Reading a nanobody interface with an SMI1/KNR4 family protein

The target, an SMI1/KNR4 family protein from Enterobacter, possibly a single domain of it: MKYFLPILHTKRSGILTIDDYYKDLVVNKKILAENFIPFAIDGGGFPYCVGINDGAVCFCDLENQEEIYLEPNFEIFIGKIIPQDKAW

The starting binder, a nanobody of 125 residues: QVQLVESGGGLVQAGGSLRLACIASGRTSDLQVMAWFRQAPGKEREFVAAIKKIRDSIYYGESVKGRFTISRDNAKNTVYLQMNRLKPEDTAVYFCAASKKNLLLYYQEKSYAFWGQGTQVTVSS

Here is the predicted structure of the unmutated complex.
């Protein structure tokens, strides 16, 4: 998974917060359900989200309007991105 | 390729209960979301509840939270809507809907590809 870093990307103008992205997708464009909280964007501009109801992490395919389940919670998701055998 | 049939509608007094069933038939193995919508006379179709196959995630419309319960019997390809503490405002035609996608916008009727013909629920005051 080369492009699925859990970071919030800013567009060319340089300022895009989680709140701004949520408002754009949920309120303005109405292409994301309000129970999803975006916390990162992939290279294609689609969000990784945490579900408010169950804490699950998903990837949101906004083109196909599909939720792709990833992990049961944020802690497990982050643990899989950071190699567990990493020296420390 | 997917057929949905609702049952269990009828006339009930306010404060009463009903249980709706939606039986899916045909090519149902890849259904990802099943849902209930309702439409009162002269109103837009309203989201009631949805259940997803993945993690059995359940969602309710604001007007029915705490009164209605959606559930699934995978062995029978059937989804139920248990409706308790019914009010006259719950009077509507109730529609079952289904999708082969794990929908982001599960509360929008446009998201669903398959629909039943509906069952009438009438709540008398």
């Amino acid at each position: 998974m080369k492009y699925f870093l859990p970071i919030l990307h800013t567009k060319r103008s340089g300022i895009l917060t989680i709140d701004d992205y949520y408002k754009d997708l949920v309120v303005n464009k109405k292409i994301l359900a309000e129970n999803f909280i975006p916390f990162a964007i992939d290279g294609g501009g689609f969000p990784y989200c945490v579900g408010i109801n169950d804490g699950a992490v998903c990837f949101c395919d906004l083109e196909n309007q599909e939720e792709i389940y990833l992990e049961p919670n944020f802690e497990i998701f982050i643990g899989k991105i950071i190699p567990q055998d990493k020296a420390w | 390729q997917v057929q949905l049939v609702e049952s269990g509608g009828g006339l009930v007094q306010a404060g009463g209960s009903l249980r709706l069933a939606c039986i899916a038939s045909g090519r149902t193995s890849d259904l990802q979301v099943m849902a209930w919508f309702r439409q009162a006379p002269g109103k837009e179709r309203e989201f009631v509840a949805a259940i997803k196959k993945i993690r059995d995630s359940i969602y309710y419309g604001e007007s029915v939270k705490g009164r209605f319960t959606i559930s699934r019997d995978n062995a029978k390809n059937t989804v139920y809507l248990q409706m308790n503490r019914l009010k006259p405002e719950d009077t509507a035609v109730y529609f079952c809907a289904a999708s082969k996608k794990n929908l982001l916008l599960y509360y929008q009727e446009k998201s669903y590809a398959f629909w039943g013909q509906g069952t009438q629920v009438t709540v008398s005051s």

The site combines strand residues of the target, including Phe36, Cys60, Gln65 to Glu67 and Tyr69, with loop residues such as Ile31 to Ala33, Asn35, Asn53 and Asp54. The nanobody meets it with its CDR2 and CDR3 loops. Numbering runs sequentially along each chain and follows no antibody scheme.

All structures and outcomes here come from computation, and none from experiment. Each step makes a replacement in the baseline, meaning the best design so far, and is judged against it.

Is Leu104Ala, in CDR3, affinity-enhancing, affinity-reducing or neutral toward the target?

Prediction: Affinity-reducing, by a large margin. The binder's Leu104 nestles among the target's Phe36, Cys60, Leu62, Gln65, Glu66 and Glu67, and forms a backbone hydrogen bond with Gln65. The alanine variant cannot be placed reliably on the target. A methyl group probably leaves this partly hydrophobic pocket unfilled.

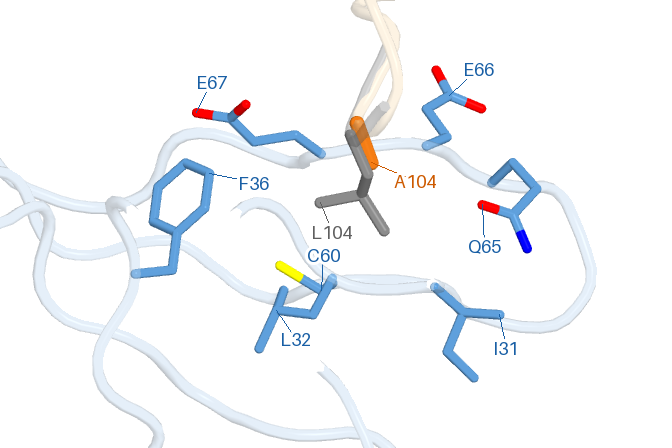
Leu104Ala, with the old side chain in gray, the new one in orange and target residues, including Phe36, Cys60 and Gln65, in blue. Here and below, any dashes link polar atoms that lie close in one sampled model; the description keeps to bonds found in a majority of the models.

Does Lys52His, in CDR2, do anything to binding at all?

Prediction: Yes, it weakens it greatly. The binder's Lys52 forms a salt bridge with the target's Glu67, and with histidine the model finds no dependable binding arrangement. Histidine is shorter, stiffer and mostly uncharged at neutral pH, so it is probably a poor partner for that carboxylate.

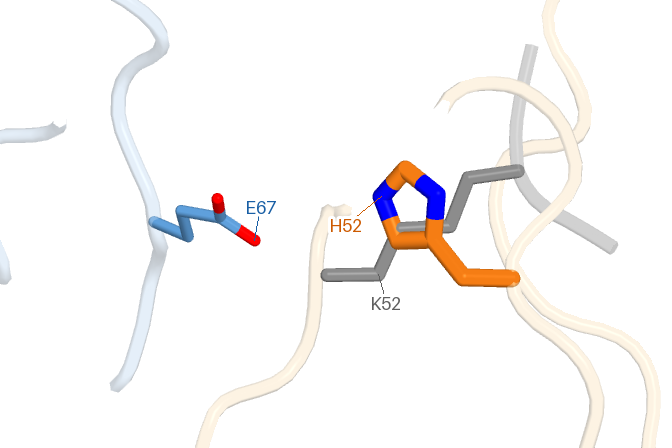
Lys52His, shown with the target's Glu67.

Would Tyr106Ile, in CDR3, be considered an affinity-maturing change?

Prediction: No, it erodes affinity. The binder's Tyr106 lies against the target's Ala33 and Asn35 and hydrogen-bonds to the latter. Isoleucine keeps no consistent contact, presumably for want of the ring's reach and polar tip. The binder's Arg55 gains a contact with the target's Pro72, but the design still falls behind.

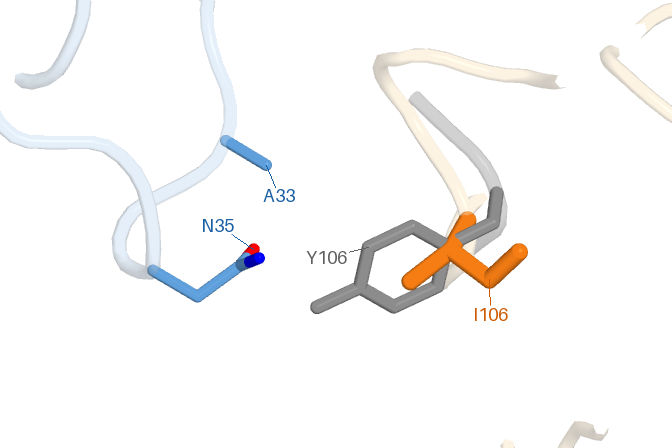
Tyr106Ile, shown with the target's Ala33 and Asn35.

What is the binding outcome of Leu103Gly, in CDR3?

Prediction: Essentially unchanged binding. The binder's Leu103 only grazes the target's Gln65 and Glu67, and glycine still brushes Gln65, so the side chain appears to contribute little. Elsewhere, the binder's Tyr59 picks up the target's Asn35 and Asn53, and its Leu104 reaches the target's Leu32, while its Tyr106 loses the hydrogen bond to Asn35. These shifts may offset one another, and the baseline keeps leucine.

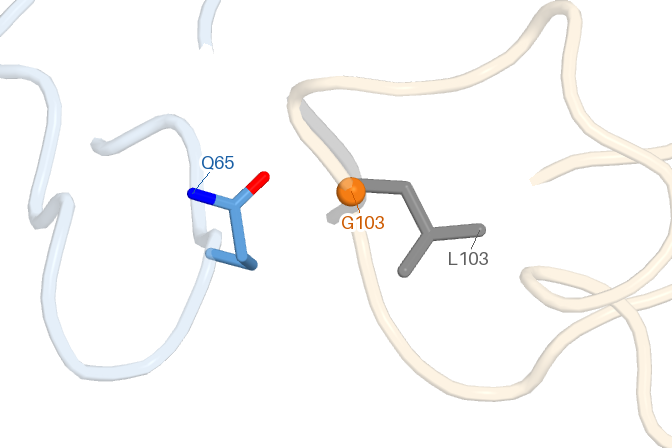
Leu103Gly, shown with the target's Gln65.

How should Ile54Phe, in CDR2, be classified for its effect on affinity?

Prediction: Affinity-reducing. Both side chains rest against the target's Tyr69, but with phenylalanine the binder loses hydrogen bonds from Arg55 to that tyrosine and from Lys101 to the backbone of the target's Asn64. The bulkier ring may nudge the nanobody out of position.

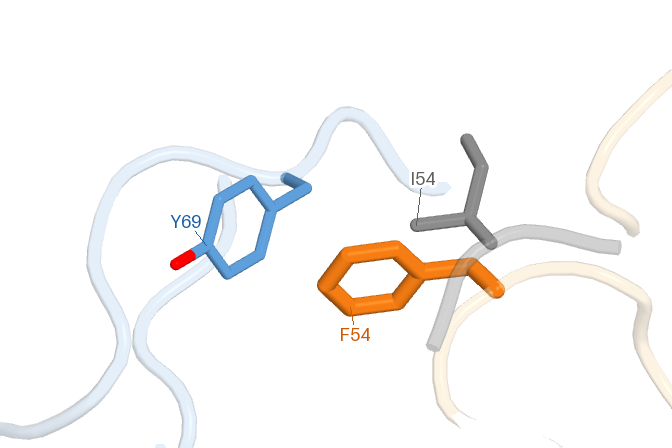
Ile54Phe, shown with the target's Tyr69.

Does Leu104Tyr make any difference to binding?

Prediction: Yes, it weakens it sharply. Leucine's contacts around the target's Phe36, Cys60 and Leu62 give way to a complex too uncertain to interpret. Tyrosine is longer and flatter and carries a hydroxyl, so the likely trouble is fitting it into a space that suits leucine.

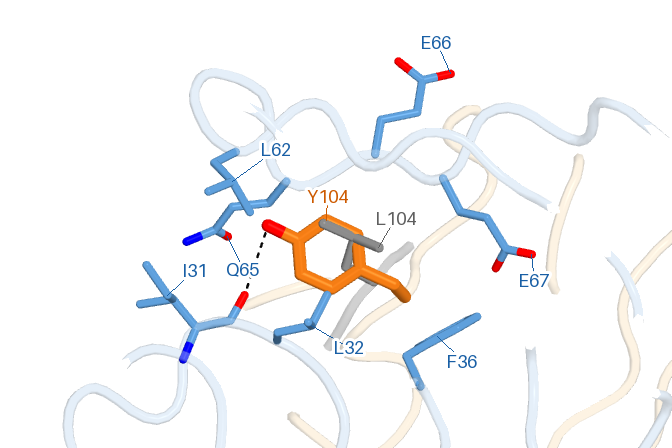
Leu104Tyr, with target residues including Phe36, Leu62 and Gln65.

Would Tyr106Asp count as affinity maturation?

Prediction: No, it erodes affinity. Tyrosine's contacts with the target's Ala33 and Asn35 are replaced by no trustworthy arrangement. Aspartate can accept hydrogen bonds, but it is short and charged. Taken with the isoleucine result, this suggests that neither polarity nor hydrophobicity alone substitutes for the aromatic side chain.

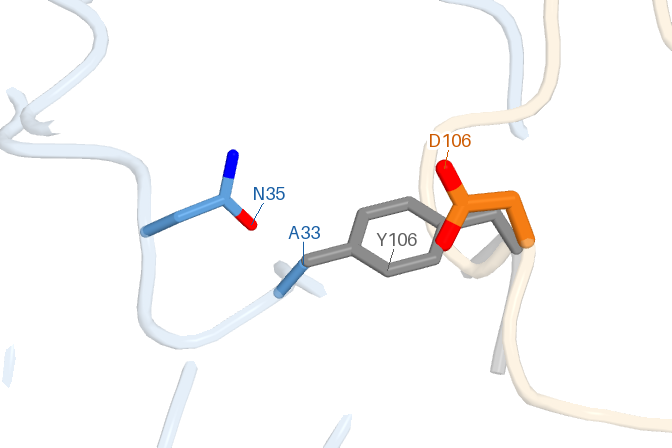
Tyr106Asp, shown with the target's Ala33 and Asn35.

How does binding fare with Asn102Asp, in CDR3?

Prediction: Impaired binding. The binder's Asn102 sits against the target's Glu67, pairs with it backbone to backbone and makes a further hydrogen bond to its main chain. The aspartate variant has no convincing docked position. Since the shape hardly changes, the likely cause is a negative charge brought close to the target's Glu66 and Glu67.

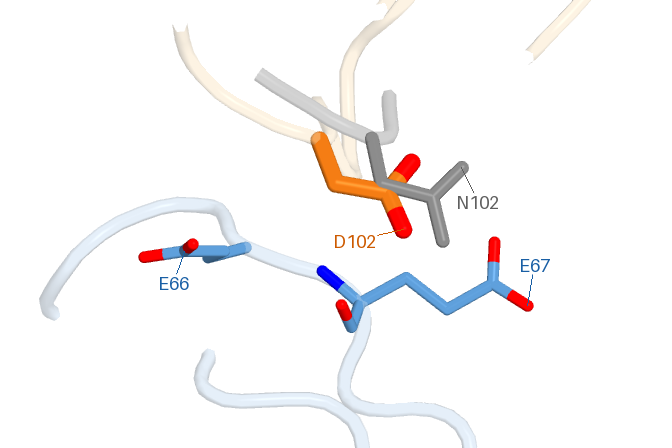
Asn102Asp, shown with the target's Glu66 and Glu67.

Does Leu104Phe enhance affinity, reduce it or leave it alone?

Prediction: It reduces affinity, plainly though less severely than alanine or tyrosine. Leucine's seat beside the target's Phe36 and Leu62 is again exchanged for an uncertain placement. Phenylalanine is thoroughly hydrophobic, so the pocket appears to select for shape as well.

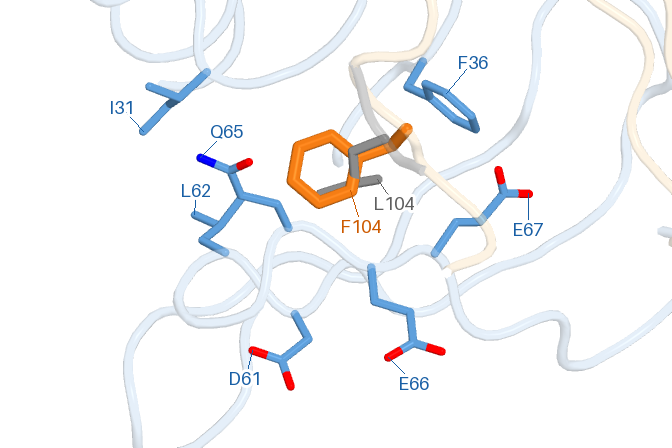
Leu104Phe, with target residues including Phe36, Leu62 and Glu67.

Does Leu105Ile, in CDR3, affect binding at all?

Prediction: Not really, it is about neutral. The binder's Leu105 touches the target's Ile31, Leu32 and Gln65. Isoleucine keeps Ile31 and Leu32 and trades Gln65 for Ala33, which the binder's Tyr106 stops touching. This hydrophobic patch seems to accept either isomer, and leucine stays in the baseline.

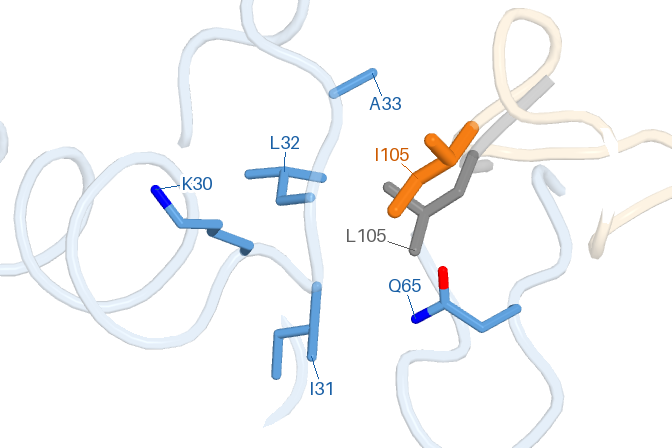
Leu105Ile, with target residues including Ile31, Leu32, Ala33 and Gln65.

Is Lys101Arg, in CDR3, an affinity-maturing replacement?

Prediction: No, affinity stays about flat. Both side chains hydrogen-bond to the backbone of the target's Asn64. Either long, positively charged donor can apparently serve, and the baseline retains lysine.

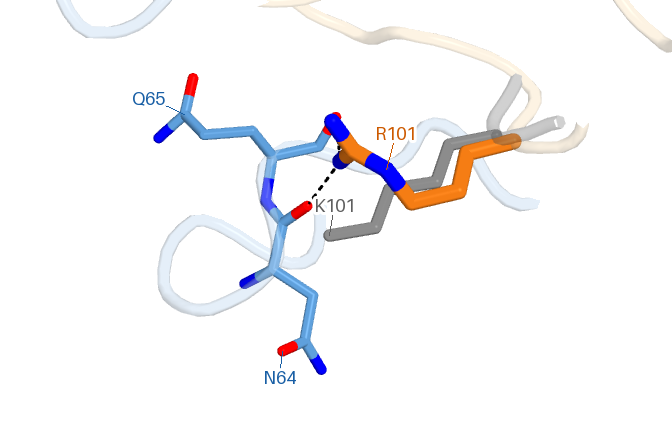
Lys101Arg, shown with the target's Asn64 and Gln65.

What becomes of binding with Lys52Arg?

Prediction: Impaired binding, though less so than with histidine. Arginine keeps the positive charge behind lysine's salt bridge to the target's Glu67, yet the model cannot settle on a complex. Charge alone therefore seems insufficient, and lysine's particular reach and compact tip may matter too.

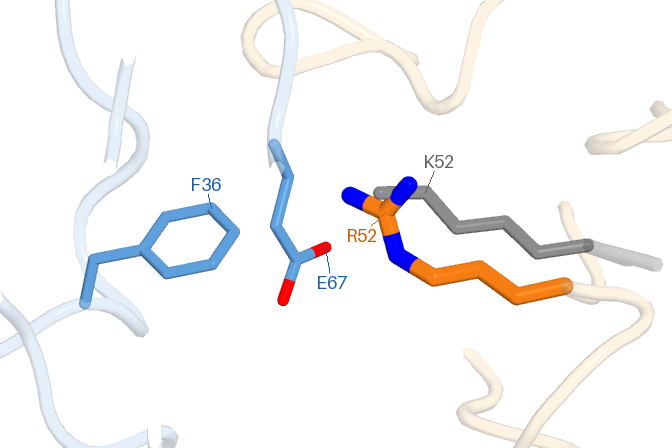
Lys52Arg, shown with the target's Phe36 and Glu67.

Is Tyr107Phe, in CDR3, enhancing, reducing or neutral for affinity?

Prediction: Roughly neutral. Either ring leans on the target's Ala33, so the hydroxyl looks dispensable. The binder's Tyr59 gains a contact with the target's Asn35 without evident benefit, and the replacement is not carried forward.

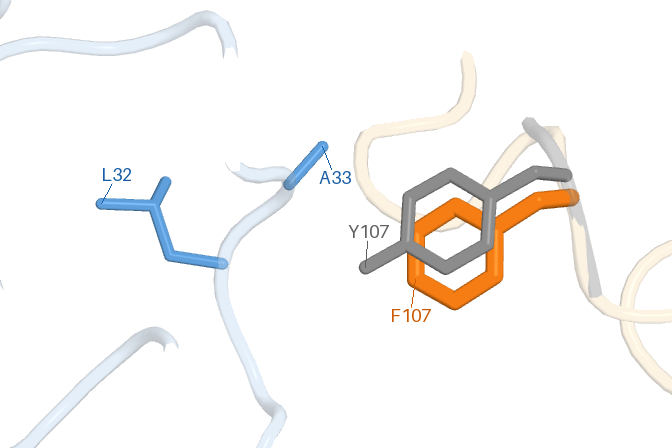
Tyr107Phe, shown with the target's Leu32 and Ala33.

Does Asn102Leu do anything to binding?

Prediction: Yes, it strengthens it, and this variant becomes the baseline. Leucine keeps the backbone pairing and close contact with the target's Glu67, giving up asparagine's additional hydrogen bond. An uncharged, nonpolar side chain may lie well along the glutamate's methylene groups, avoiding the repulsion suspected for aspartate.

The binder's CDR2 contacts shift as well. Its Lys52 gains a salt bridge, and its Ser57 a hydrogen bond, to the target's Asp54. Its Arg55 picks up the target's Pro72 but loses the salt bridge to Asp54, the contact with Ala56 and the hydrogen bond to Tyr69. The benefit could be local or could stem from this rearrangement.

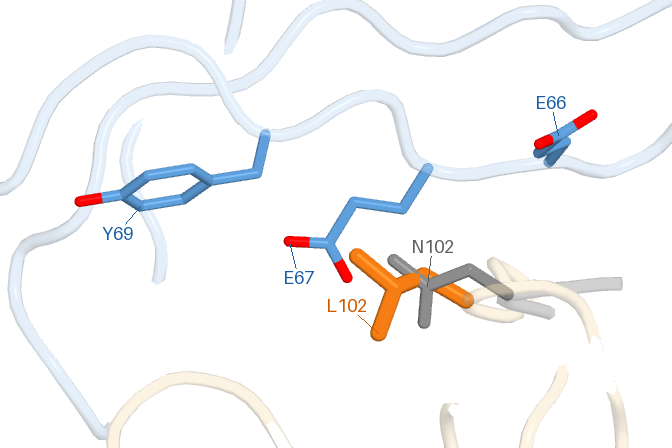
Asn102Leu, shown with the target's Glu66, Glu67 and Tyr69.

Would Ile58Thr, in CDR2, qualify as an affinity-maturing change?

Prediction: Yes, it matures affinity, and it joins Leu102 in the baseline. Both residues hydrogen-bond to the target's Asn53 through their own backbone, and the only new contact is between the binder's Tyr106 and the target's Phe36. The contacts do not really explain the gain, which may be an indirect effect of a smaller, more polar side chain on the loop.

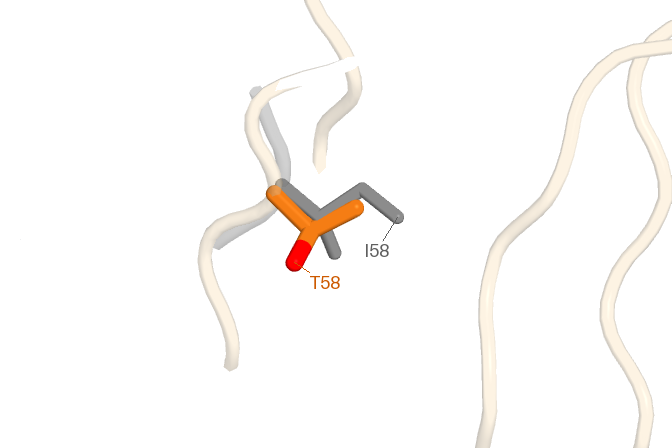
Ile58Thr, with no target residue close enough to be drawn.

What outcome does Leu104His have for binding?

Prediction: Severely impaired binding. In the current baseline, the binder's Leu104 keeps its original pocket, also touches the target's Leu32, and has backbone hydrogen bonds with both Ala33 and Gln65. Histidine yields no reliable complex. A flat, polar ring probably matches neither the shape nor the chemistry of this pocket.

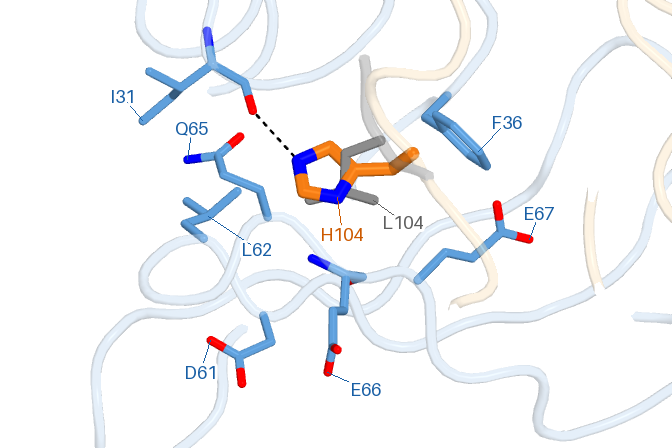
Leu104His, with target residues including Phe36, Leu62 and Gln65.

How would Ser57Thr, in CDR2, be classed for affinity toward the target?

Prediction: Affinity-enhancing, and it is carried into the baseline. The binder's Ser57 touches and hydrogen-bonds to the target's Asp54. Threonine preserves both interactions and also contacts the target's Asn53. Its extra methyl group plausibly makes the fit snugger while the hydroxyl remains available.

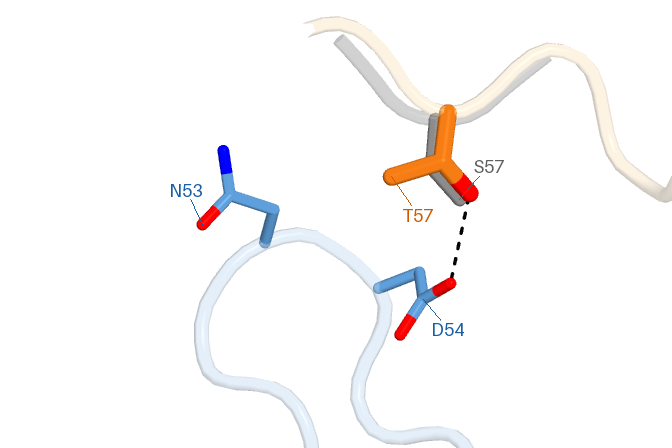
Ser57Thr, shown with the target's Asn53 and Asp54.

Does Leu104Val have any effect on binding?

Prediction: Yes, it weakens it greatly. Valine touches only the target's Ala33, forfeiting leucine's pocket contacts and backbone hydrogen bonds, and the binder's Leu105 loses the target's Gln65. Valine is hydrophobic but shorter and branched nearer the backbone, so it probably cannot reach in toward the target's Phe36, Cys60 and Leu62.

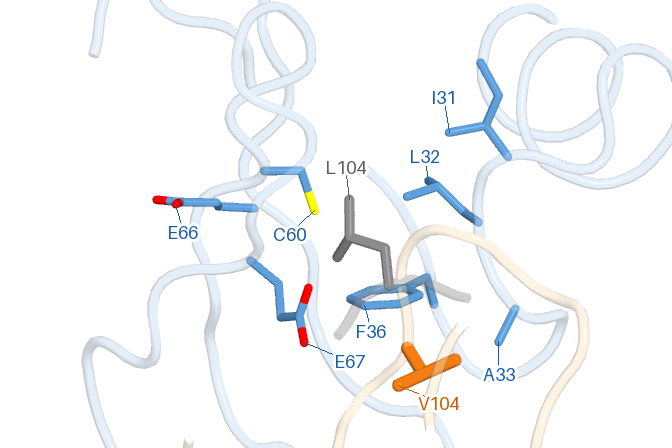
Leu104Val, with target residues including Ala33, Phe36 and Cys60.

The best design overall carries Asn102Leu, Ile58Thr and Ser57Thr. It is predicted to bind far better than the starting nanobody, although confidence in its modelled interface is only moderate.

Its sequence is: QVQLVESGGGLVQAGGSLRLACIASGRTSDLQVMAWFRQAPGKEREFVAAIKKIRDTTYYGESVKGRFTISRDNAKNTVYLQMNRLKPEDTAVYFCAASKKLLLLYYQEKSYAFWGQGTQVTVSS

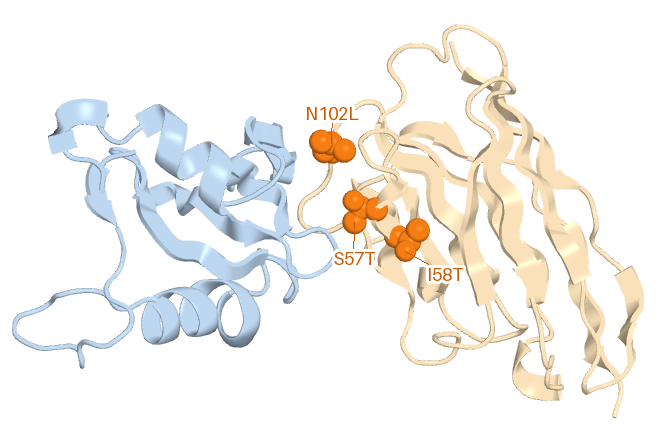
The final complex, with the target in pale blue, the binder in pale orange and the side chains that differ from the start as orange spheres.

What does this target want from a binder?

Above all, the predictions favor leucine at binder position 104, set among the target's Phe36, Cys60 and Leu62 and flanked by backbone hydrogen bonds. They also favor lysine at 52, which in the final model bridges the target's Asp54 and Glu67, and tyrosine at 106, against the target's Ala33, Asn35 and Phe36.

Around these anchors, the preferred binder residues are leucine at 102 beside the target's Glu67, isoleucine at 54 against the target's Tyr69, threonine at 57 by the target's Asn53 and Asp54 and, for less clear reasons, threonine at 58. There is more freedom at binder positions 101 (lysine or arginine), 103 (leucine or glycine), 105 (leucine or isoleucine) and 107 (tyrosine or phenylalanine).

The models argue against smaller or ring-bearing side chains at binder position 104, histidine or even arginine at 52, isoleucine or aspartate at 106, phenylalanine at 54, and a negative charge at 102 beside the target's glutamates.